Nanobody replacements against an archaeal Lrp/AsnC regulator

A helical tryptophan, with charged and polar side chains around it, marks this site on the target, an Lrp/AsnC family transcriptional regulator from Archaea. The binder is a nanobody (VHH). All structures and changes in binding are computational predictions, unchecked by experiment.

Target sequence: MAFEDLTEFETRLFEWIRQSDFEEVPWKAARAAKAFKVSVEEVNEALAALTSKIPHNIYVHYEDGAIRISAER

Starting nanobody: QWQLVESGGGLVQAGGSLRLSCTASGFTFSTAAMGWYRQTAGNEREWVAFIDTGGIADYADSVEGRFTISRDNAKNTVYLQMNSLKPEDTAVYYCAAKEVDYSTGGSRRYWGQGTPVTVSS

Predicted complex (target, then binder):
Amino acid sequence: MAFEDLTEFETRLFEWIRQSDFEEVPWKAARAAKAFKVSVEEVNEALAALTSKIPHNIYVHYEDGAIRISAER
Amino acid sequence: QWQLVESGGGLVQAGGSLRLSCTASGFTFSTAAMGWYRQTAGNEREWVAFIDTGGIADYADSVEGRFTISRDNAKNTVYLQMNSLKPEDTAVYYCAAKEVDYSTGGSRRYWGQGTPVTVSS
């Protein structure tokens, strides 16, 4: 899987995560959905696609019962 | 050689509004994500809002619907419009920039000096 397999929205979501502090701020799909004016389902599908297509560039972990995400190229 | 300068803080009654500004120099503003944090005495800094290079913003739950972050790349300035202020919004507000270093894959974060905001009841 490669970056070329990302949709336009998946690419934009990746860049938004990469520029954010979601490693230190708990992830909430509803915030991304509001920011991009899409559904929560669309955000969750895109995040799942990112973890499948570019698994070495998305880092997901739990801290204090909350999901934290970071991204790098 | 970089600099972030906040302004617009002050004393305001609950229910009031303030607009914070942060002017940047010494780095490429248009390729940096910008944000606002706040800190009360004895506590860690708390994230408030950020806005990415393309203008997409996000907010902490505690300020969602009341605060708006925006940026003007022509003026190298990020703003935080704070409406419906509450006493619990009292803090020192810090501007932050996150510049991603594409040559190393890392990132650099720059902090301003802070601007105090007091919301009285």
């Amino acid at each position: 899987m490669a970056f070329e397999d990302l949709t336009e929205f998946e690419t934009r979501l990746f860049e938004w995560i990469r520029q954010s502090d979601f490693e230190e701020v708990p992830w909430k799909a509803a915030r991304a959905a509001k920011a991009f004016k899409v559904s929560v389902e669309e955000v969750n599908e895109a995040l799942a696609a990112l973890t499948s297509k570019i698994p070495h560039n998305i880092y997901v972990h739990y801290e204090d019962g909350a999901i934290r995400i970071s991204a790098e190229r | 050689q970089w600099q972030l300068v906040e302004s617009g803080g002050g004393l305001v009654q609950a229910g009031g509004s303030l607009r914070l500004s942060c002017t940047a120099s010494g780095f490429t503003f248009s390729t940096a994500a910008m944000g606002w944090y706040r800190q009360t005495a004895g506590n860690e800094r708390e994230w408030v809002a950020f806005i990415d290079t393309g203008g997409i913003a996000d907010y902490a739950d505690s300020v969602e619907g009341r605060f708006t972050i925006s940026r003007d790349n022509a003026k190298n300035t990020v703003y935080l419009q704070m409406n419906s202020l509450k006493p619990e919004d009292t803090a020192v507000y810090y501007c932050a920039a996150k510049e991603v270093d594409y040559s190393t894959g890392g990132s650099r974060r720059y902090w301003g000096q802070g601007t105090p905001v007091t919301v009285s009841s």

Numbering is sequential along each chain and follows no antibody scheme, and residues are the binder's unless marked as the target's. At the start, Phe50, Asp52, Ile56 and Asp58 of CDR2 surround target Trp16, while CDR3 reaches target Arg18 and Asp21. Each mutant is built on and compared with the template, the best design so far.

The first mutant, A33G with G54A, is predicted to be tolerated. Without its methyl group, CDR1 position 33 only grazes target Gln19, and CDR2 position 54 loses a faint contact with target Arg12. The salt bridge from Lys98 to target Asp21 also goes, at no evident net cost. The template is unchanged.

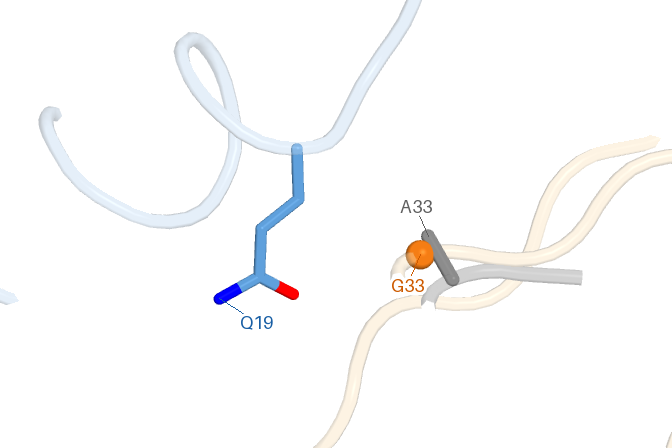
A33G beside target Gln19, with the old side chain in gray, the new in orange and target residues in blue. These views use one predicted model apiece and draw its polar contacts as dashes; a bond that most other predictions lack is treated as absent in the text.

Pairing A33G with R108Y has a neutral predicted effect. Gly33 again has little contact with target Gln19, and Lys98 again loses its salt bridge. CDR3 position 108 makes no lasting contact as either arginine or tyrosine. Neither replacement is kept.

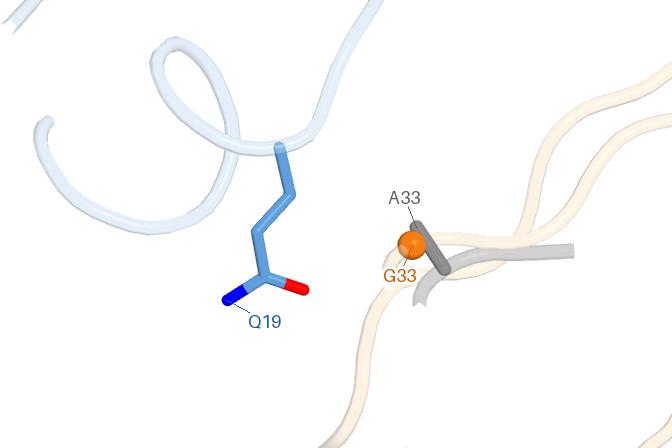
A33G with target Gln19.

F50I with I56V gives a poorer predicted binder. In the template, Phe50 lies against target Trp16, Ser20 and Phe22, and Ile56 against target Trp16, Ala35 and Phe36. The mutant cannot be placed reliably, but smaller side chains may fill this largely hydrophobic patch less well.

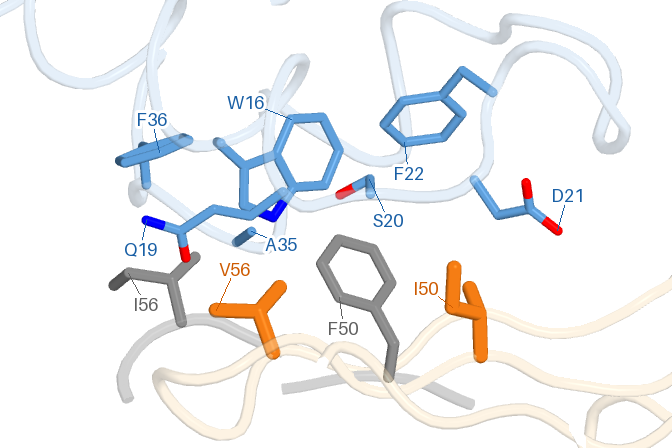
F50I and I56V among target Trp16, Ser20, Phe22, Ala35 and Phe36.

For D52Y with G54S, the predicted effect is negative. Asp52 forms a salt bridge with target Arg12 and touches target Trp16 and Gln19. Tyrosine removes the charge and adds bulk, a plausible cause, though the mutant's own contacts are uncertain.

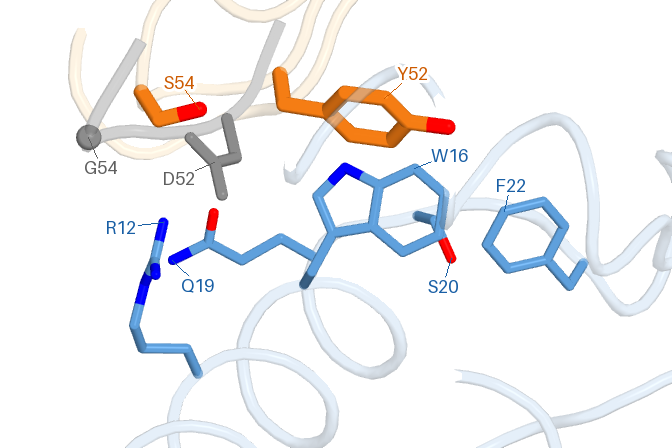
D52Y and G54S near target Arg12, Trp16 and Gln19.

T31N with V100I is predicted to be advantageous, and becomes the template. In CDR3, Val100 only brushes target Arg18, whereas the larger Ile100 rests against target Gln19. CDR1 position 31 makes no stable contact either way, so isoleucine is the likelier contributor. The gain comes despite losing the Lys98 salt bridge and the packing of Trp47 and Tyr102 against target Arg31 and Arg18, respectively.

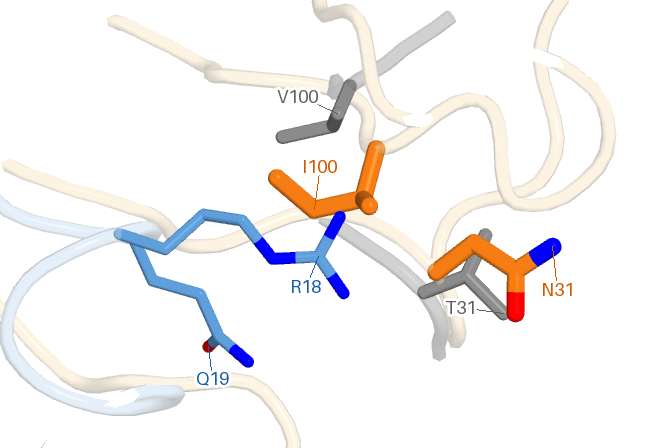
V100I and T31N with target Arg18 and Gln19.

Combining A33G, G105D and R109D yields a better predicted binder, and all three carry forward. Where Gly105 in CDR3 hardly reaches the target, Asp105 forms a salt bridge with target Arg18 and leans on target Arg73. An acid suits this basic pair, which may outweigh the loss of Arg109's bridge to target Asp21. Gly33 eases away from target Gln19, Ile100 gains contact with target Arg18, and Trp47 regains target Arg31.

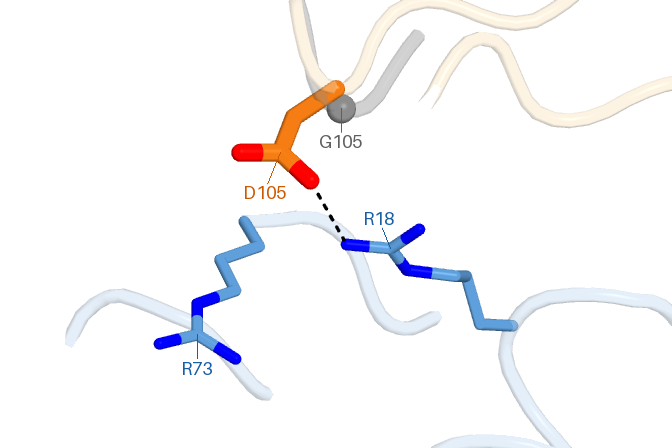
G105D with target Arg18 and Arg73.

F50S, D52S and D105N together are predicted to be severely damaging. The serines give up nearly all the contact that Phe50 and Asp52 make with target Trp16, and Asn105 offers target Arg18 a hydrogen bond in place of a salt bridge. Lost packing and lost charge may both count.

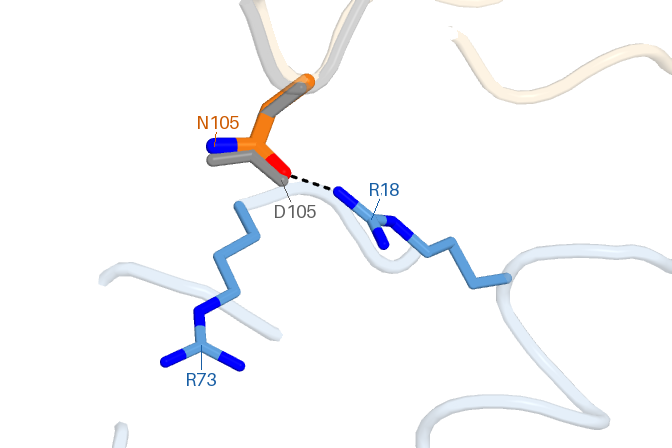
D105N with target Arg18 and Arg73.

The reversions G33A and I100V make a much poorer predicted binder. Ala33 presses against target Gln19 again, position 100 shifts from target Arg18 to Gln19, and Asp105 loses its hold on target Arg18 and Arg73. Since alanine and glycine at 33 fare alike in the starting design, these positions may matter here by helping to place Asp105.

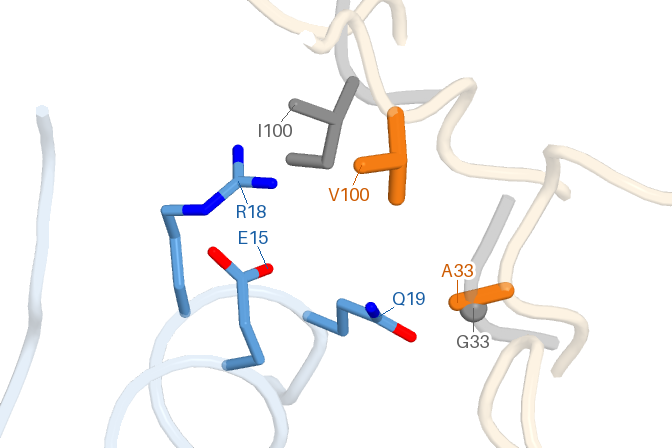
G33A and I100V near target Glu15, Arg18 and Gln19.

The predicted effect of Y59R with Y102R is negative. Both tyrosines touch the target only lightly. Arg59 in CDR2 brings a positive charge close to target Lys34, Arg102 in CDR3 finds no stable partner, and Asp105 loses its salt bridge. Repulsion from this basic surface is a reasonable inference.

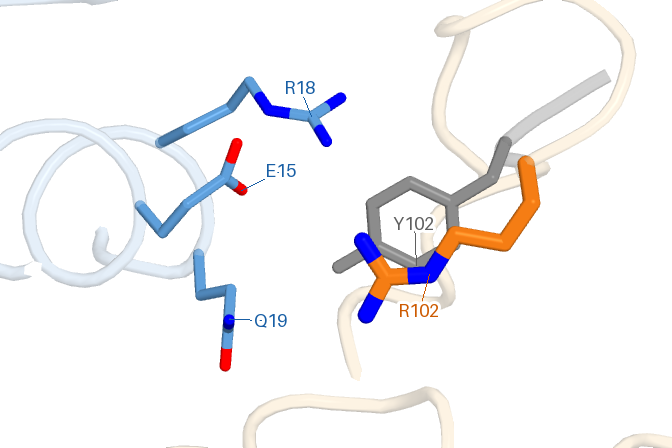
Y102R near target Glu15, Arg18 and Gln19.

G33Y with D105T is predicted to be very damaging, and gives no dependable complex. Threonine cannot reproduce Asp105's salt bridge to target Arg18, and a ring at position 33 may crowd target Gln19.

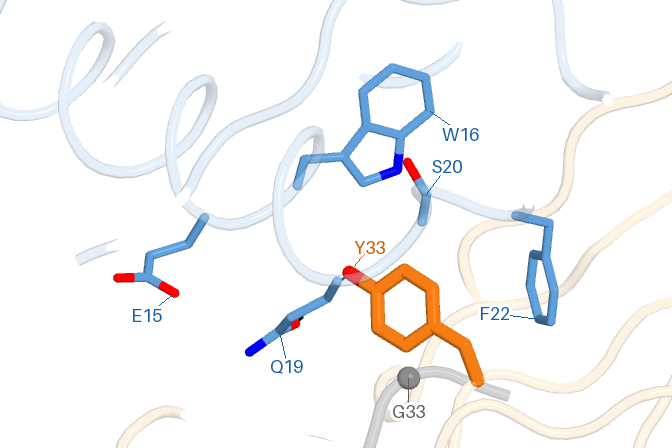
G33Y among target Glu15, Trp16, Gln19, Ser20 and Phe22.

With D52N and Y102D, the predicted effect is strongly negative. Asparagine keeps roughly the shape of Asp52, which sits against target Trp16, but drops its charge, while Asp102 would put an acid near target Glu15. The mutant's placement is too uncertain to confirm either explanation.

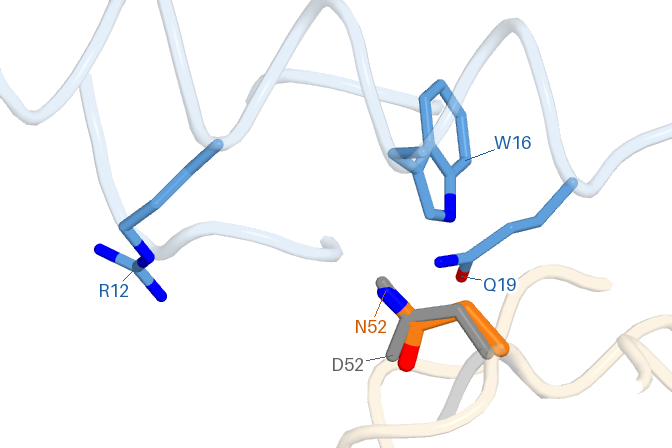
D52N near target Arg12, Trp16 and Gln19.

The D52T and D105G mutant is a far poorer predicted binder, with no reliable binding geometry. Glycine removes the side chain that engages target Arg18 and Arg73, and branched, neutral threonine may fit less well beside target Trp16.

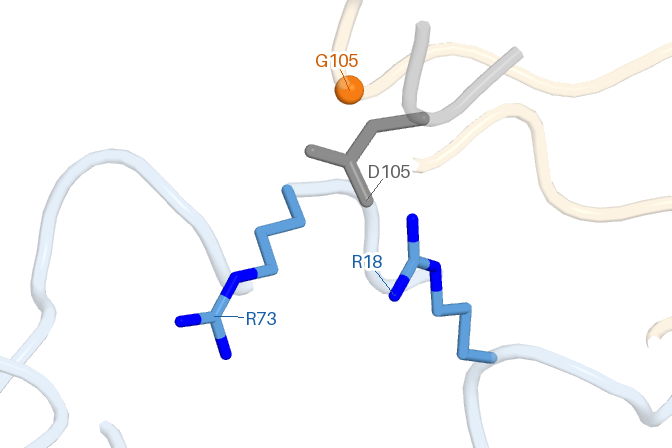
D105G with target Arg18 and Arg73.

G33I with Y102E has a large negative predicted effect. Both original residues make only light contacts, and the new ones cannot be placed with confidence. Bulk beside target Gln19 and an acid near target Glu15 are possible causes.

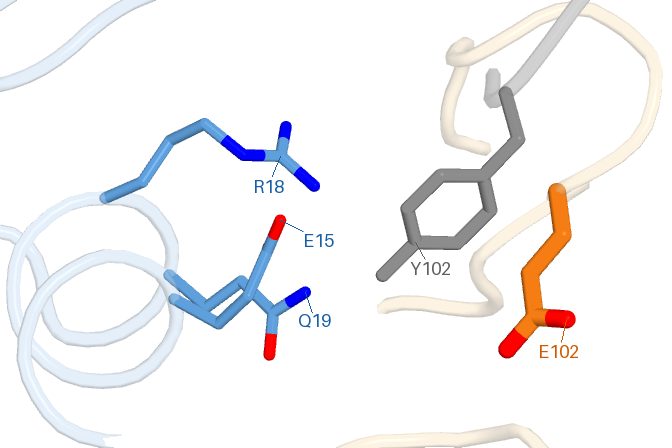
Y102E near target Glu15, Arg18 and Gln19.

D52L with A57L is predicted to be highly damaging. In the template, Asp52 touches target Trp16, and Ala57 in CDR2 just reaches target Ala35. Added hydrophobic bulk apparently does not suit this pair of positions, though no trustworthy structure shows why.

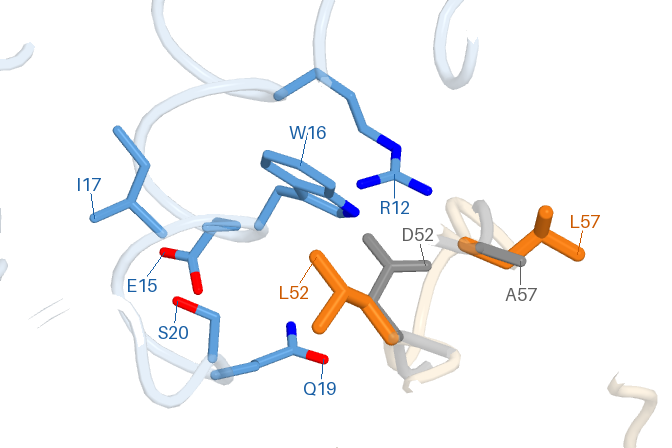
D52L and A57L laid onto the template's pose, near target Arg12, Glu15, Trp16 and Gln19.

D58Q with D105M produces a much poorer predicted binder. It removes the acids that pair with target Arg31 and Arg18, respectively. The new contacts are unresolved, so the cost cannot be divided between the replacements.

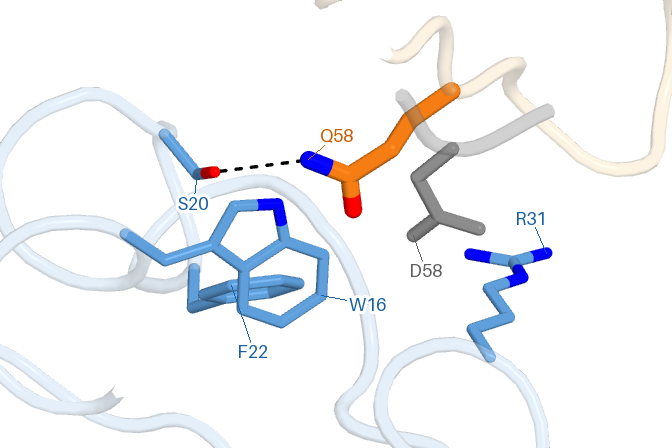
D58Q among target Trp16, Ser20, Phe22 and Arg31.

For G54W with I56W, the predicted effect is sharply negative. Trp54 reaches target Arg12, where glycine makes no lasting contact, and Tyr102 gains a hydrogen bond to target Glu15. Trp56, however, touches target Arg12 and Phe36 while losing Ile56's packing against target Trp16 and Ala35 and its backbone hydrogen bond to that tryptophan. The indole is probably too large for this spot.

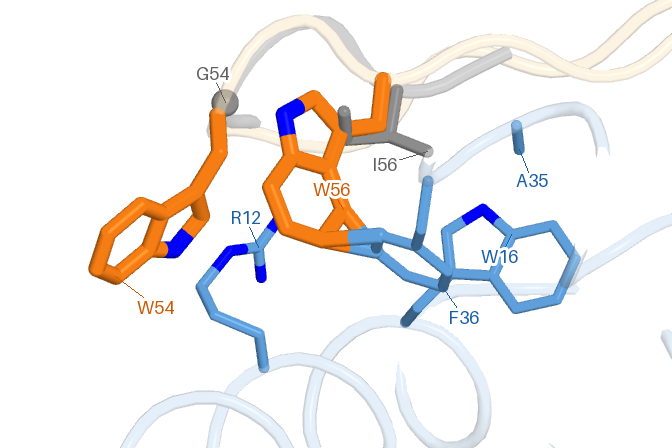
G54W and I56W with target Arg12, Trp16, Ala35 and Phe36.

G54W with D58V is predicted to be advantageous and becomes the template. Trp54 lies against target Glu15, and Tyr102 again hydrogen-bonds to that glutamate. Val58 keeps contact with target Trp16 and Arg31, while framework Asp61 takes over the salt bridge to the arginine. This suggests that position 58 needs no charge, and that I56W is the main liability in the previous mutant.

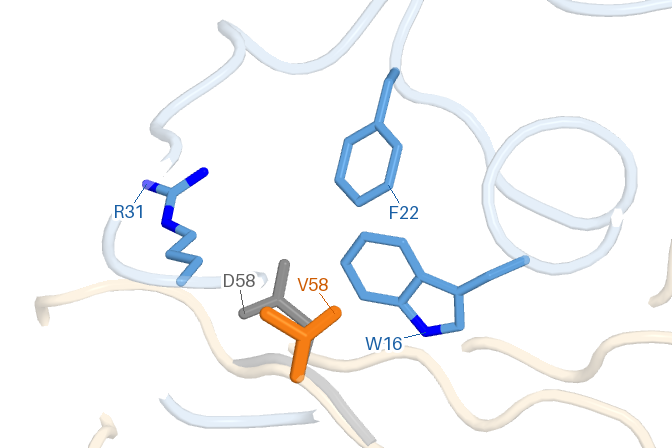
D58V with target Trp16, Phe22 and Arg31.

T53S with G55D, both in CDR2, has a positive predicted effect, and both are kept. Ser53 retains threonine's backbone and side-chain hydrogen bonds to target Gln19 with less packing, and Asn31 gains a backbone hydrogen bond to the same residue. Removing the methyl may let the loops settle around the glutamine. Asp55 has no stable partner, so contacts do not explain any part it plays.

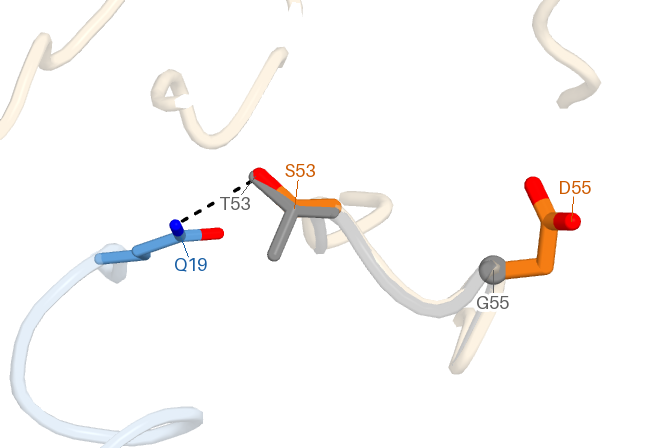
T53S and G55D with target Gln19.

This mutant is the best design overall, and a far better predicted binder than the start, with a confidently modelled interface. It carries T31N, A33G, T53S, G54W, G55D, D58V, V100I, G105D and R109D.

Final nanobody: QWQLVESGGGLVQAGGSLRLSCTASGFTFSNAGMGWYRQTAGNEREWVAFIDSWDIAVYADSVEGRFTISRDNAKNTVYLQMNSLKPEDTAVYYCAAKEIDYSTDGSRDYWGQGTPVTVSS

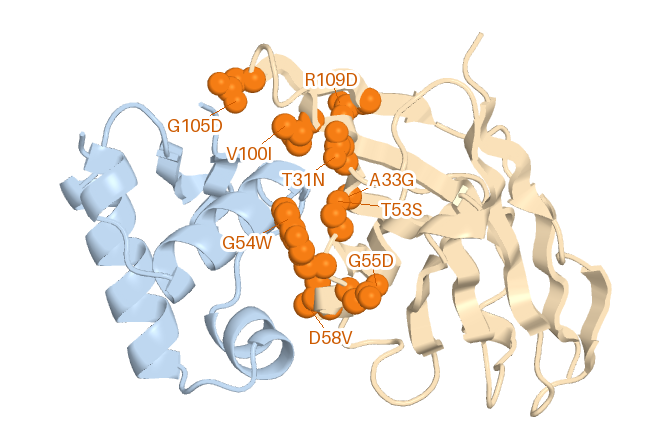
The final complex, with the target in pale blue, the binder in pale orange and side chains that differ from the start as orange spheres.

The predictions favor a binder that encloses target Trp16 with an aromatic ring at 50, aspartate at 52 and modest branched hydrophobic side chains at 56 and 58. Asp52 also pairs with target Arg12 in the final model, and Trp54 covers target Arg12 and Glu15. Around target Gln19 they favor small residues, glycine at 33 and serine at 53, with hydrogen bonds from both and from Asn31 and Tyr102. In CDR3, aspartate at 105 meets target Arg18 and Arg73, supported by isoleucine at 100. Framework Tyr37, Trp47, Asp61 and Glu64 complete the interface, though no mutant tests them.

Because every replacement comes in combination, these preferences are inferences. With that limit, the predictions argue against shrinking Phe50, replacing the acids at 52 or 105, putting large side chains at 33 or tryptophan at 56, exchanging Tyr102 for a charged residue, and placing a positive charge beside target Lys34.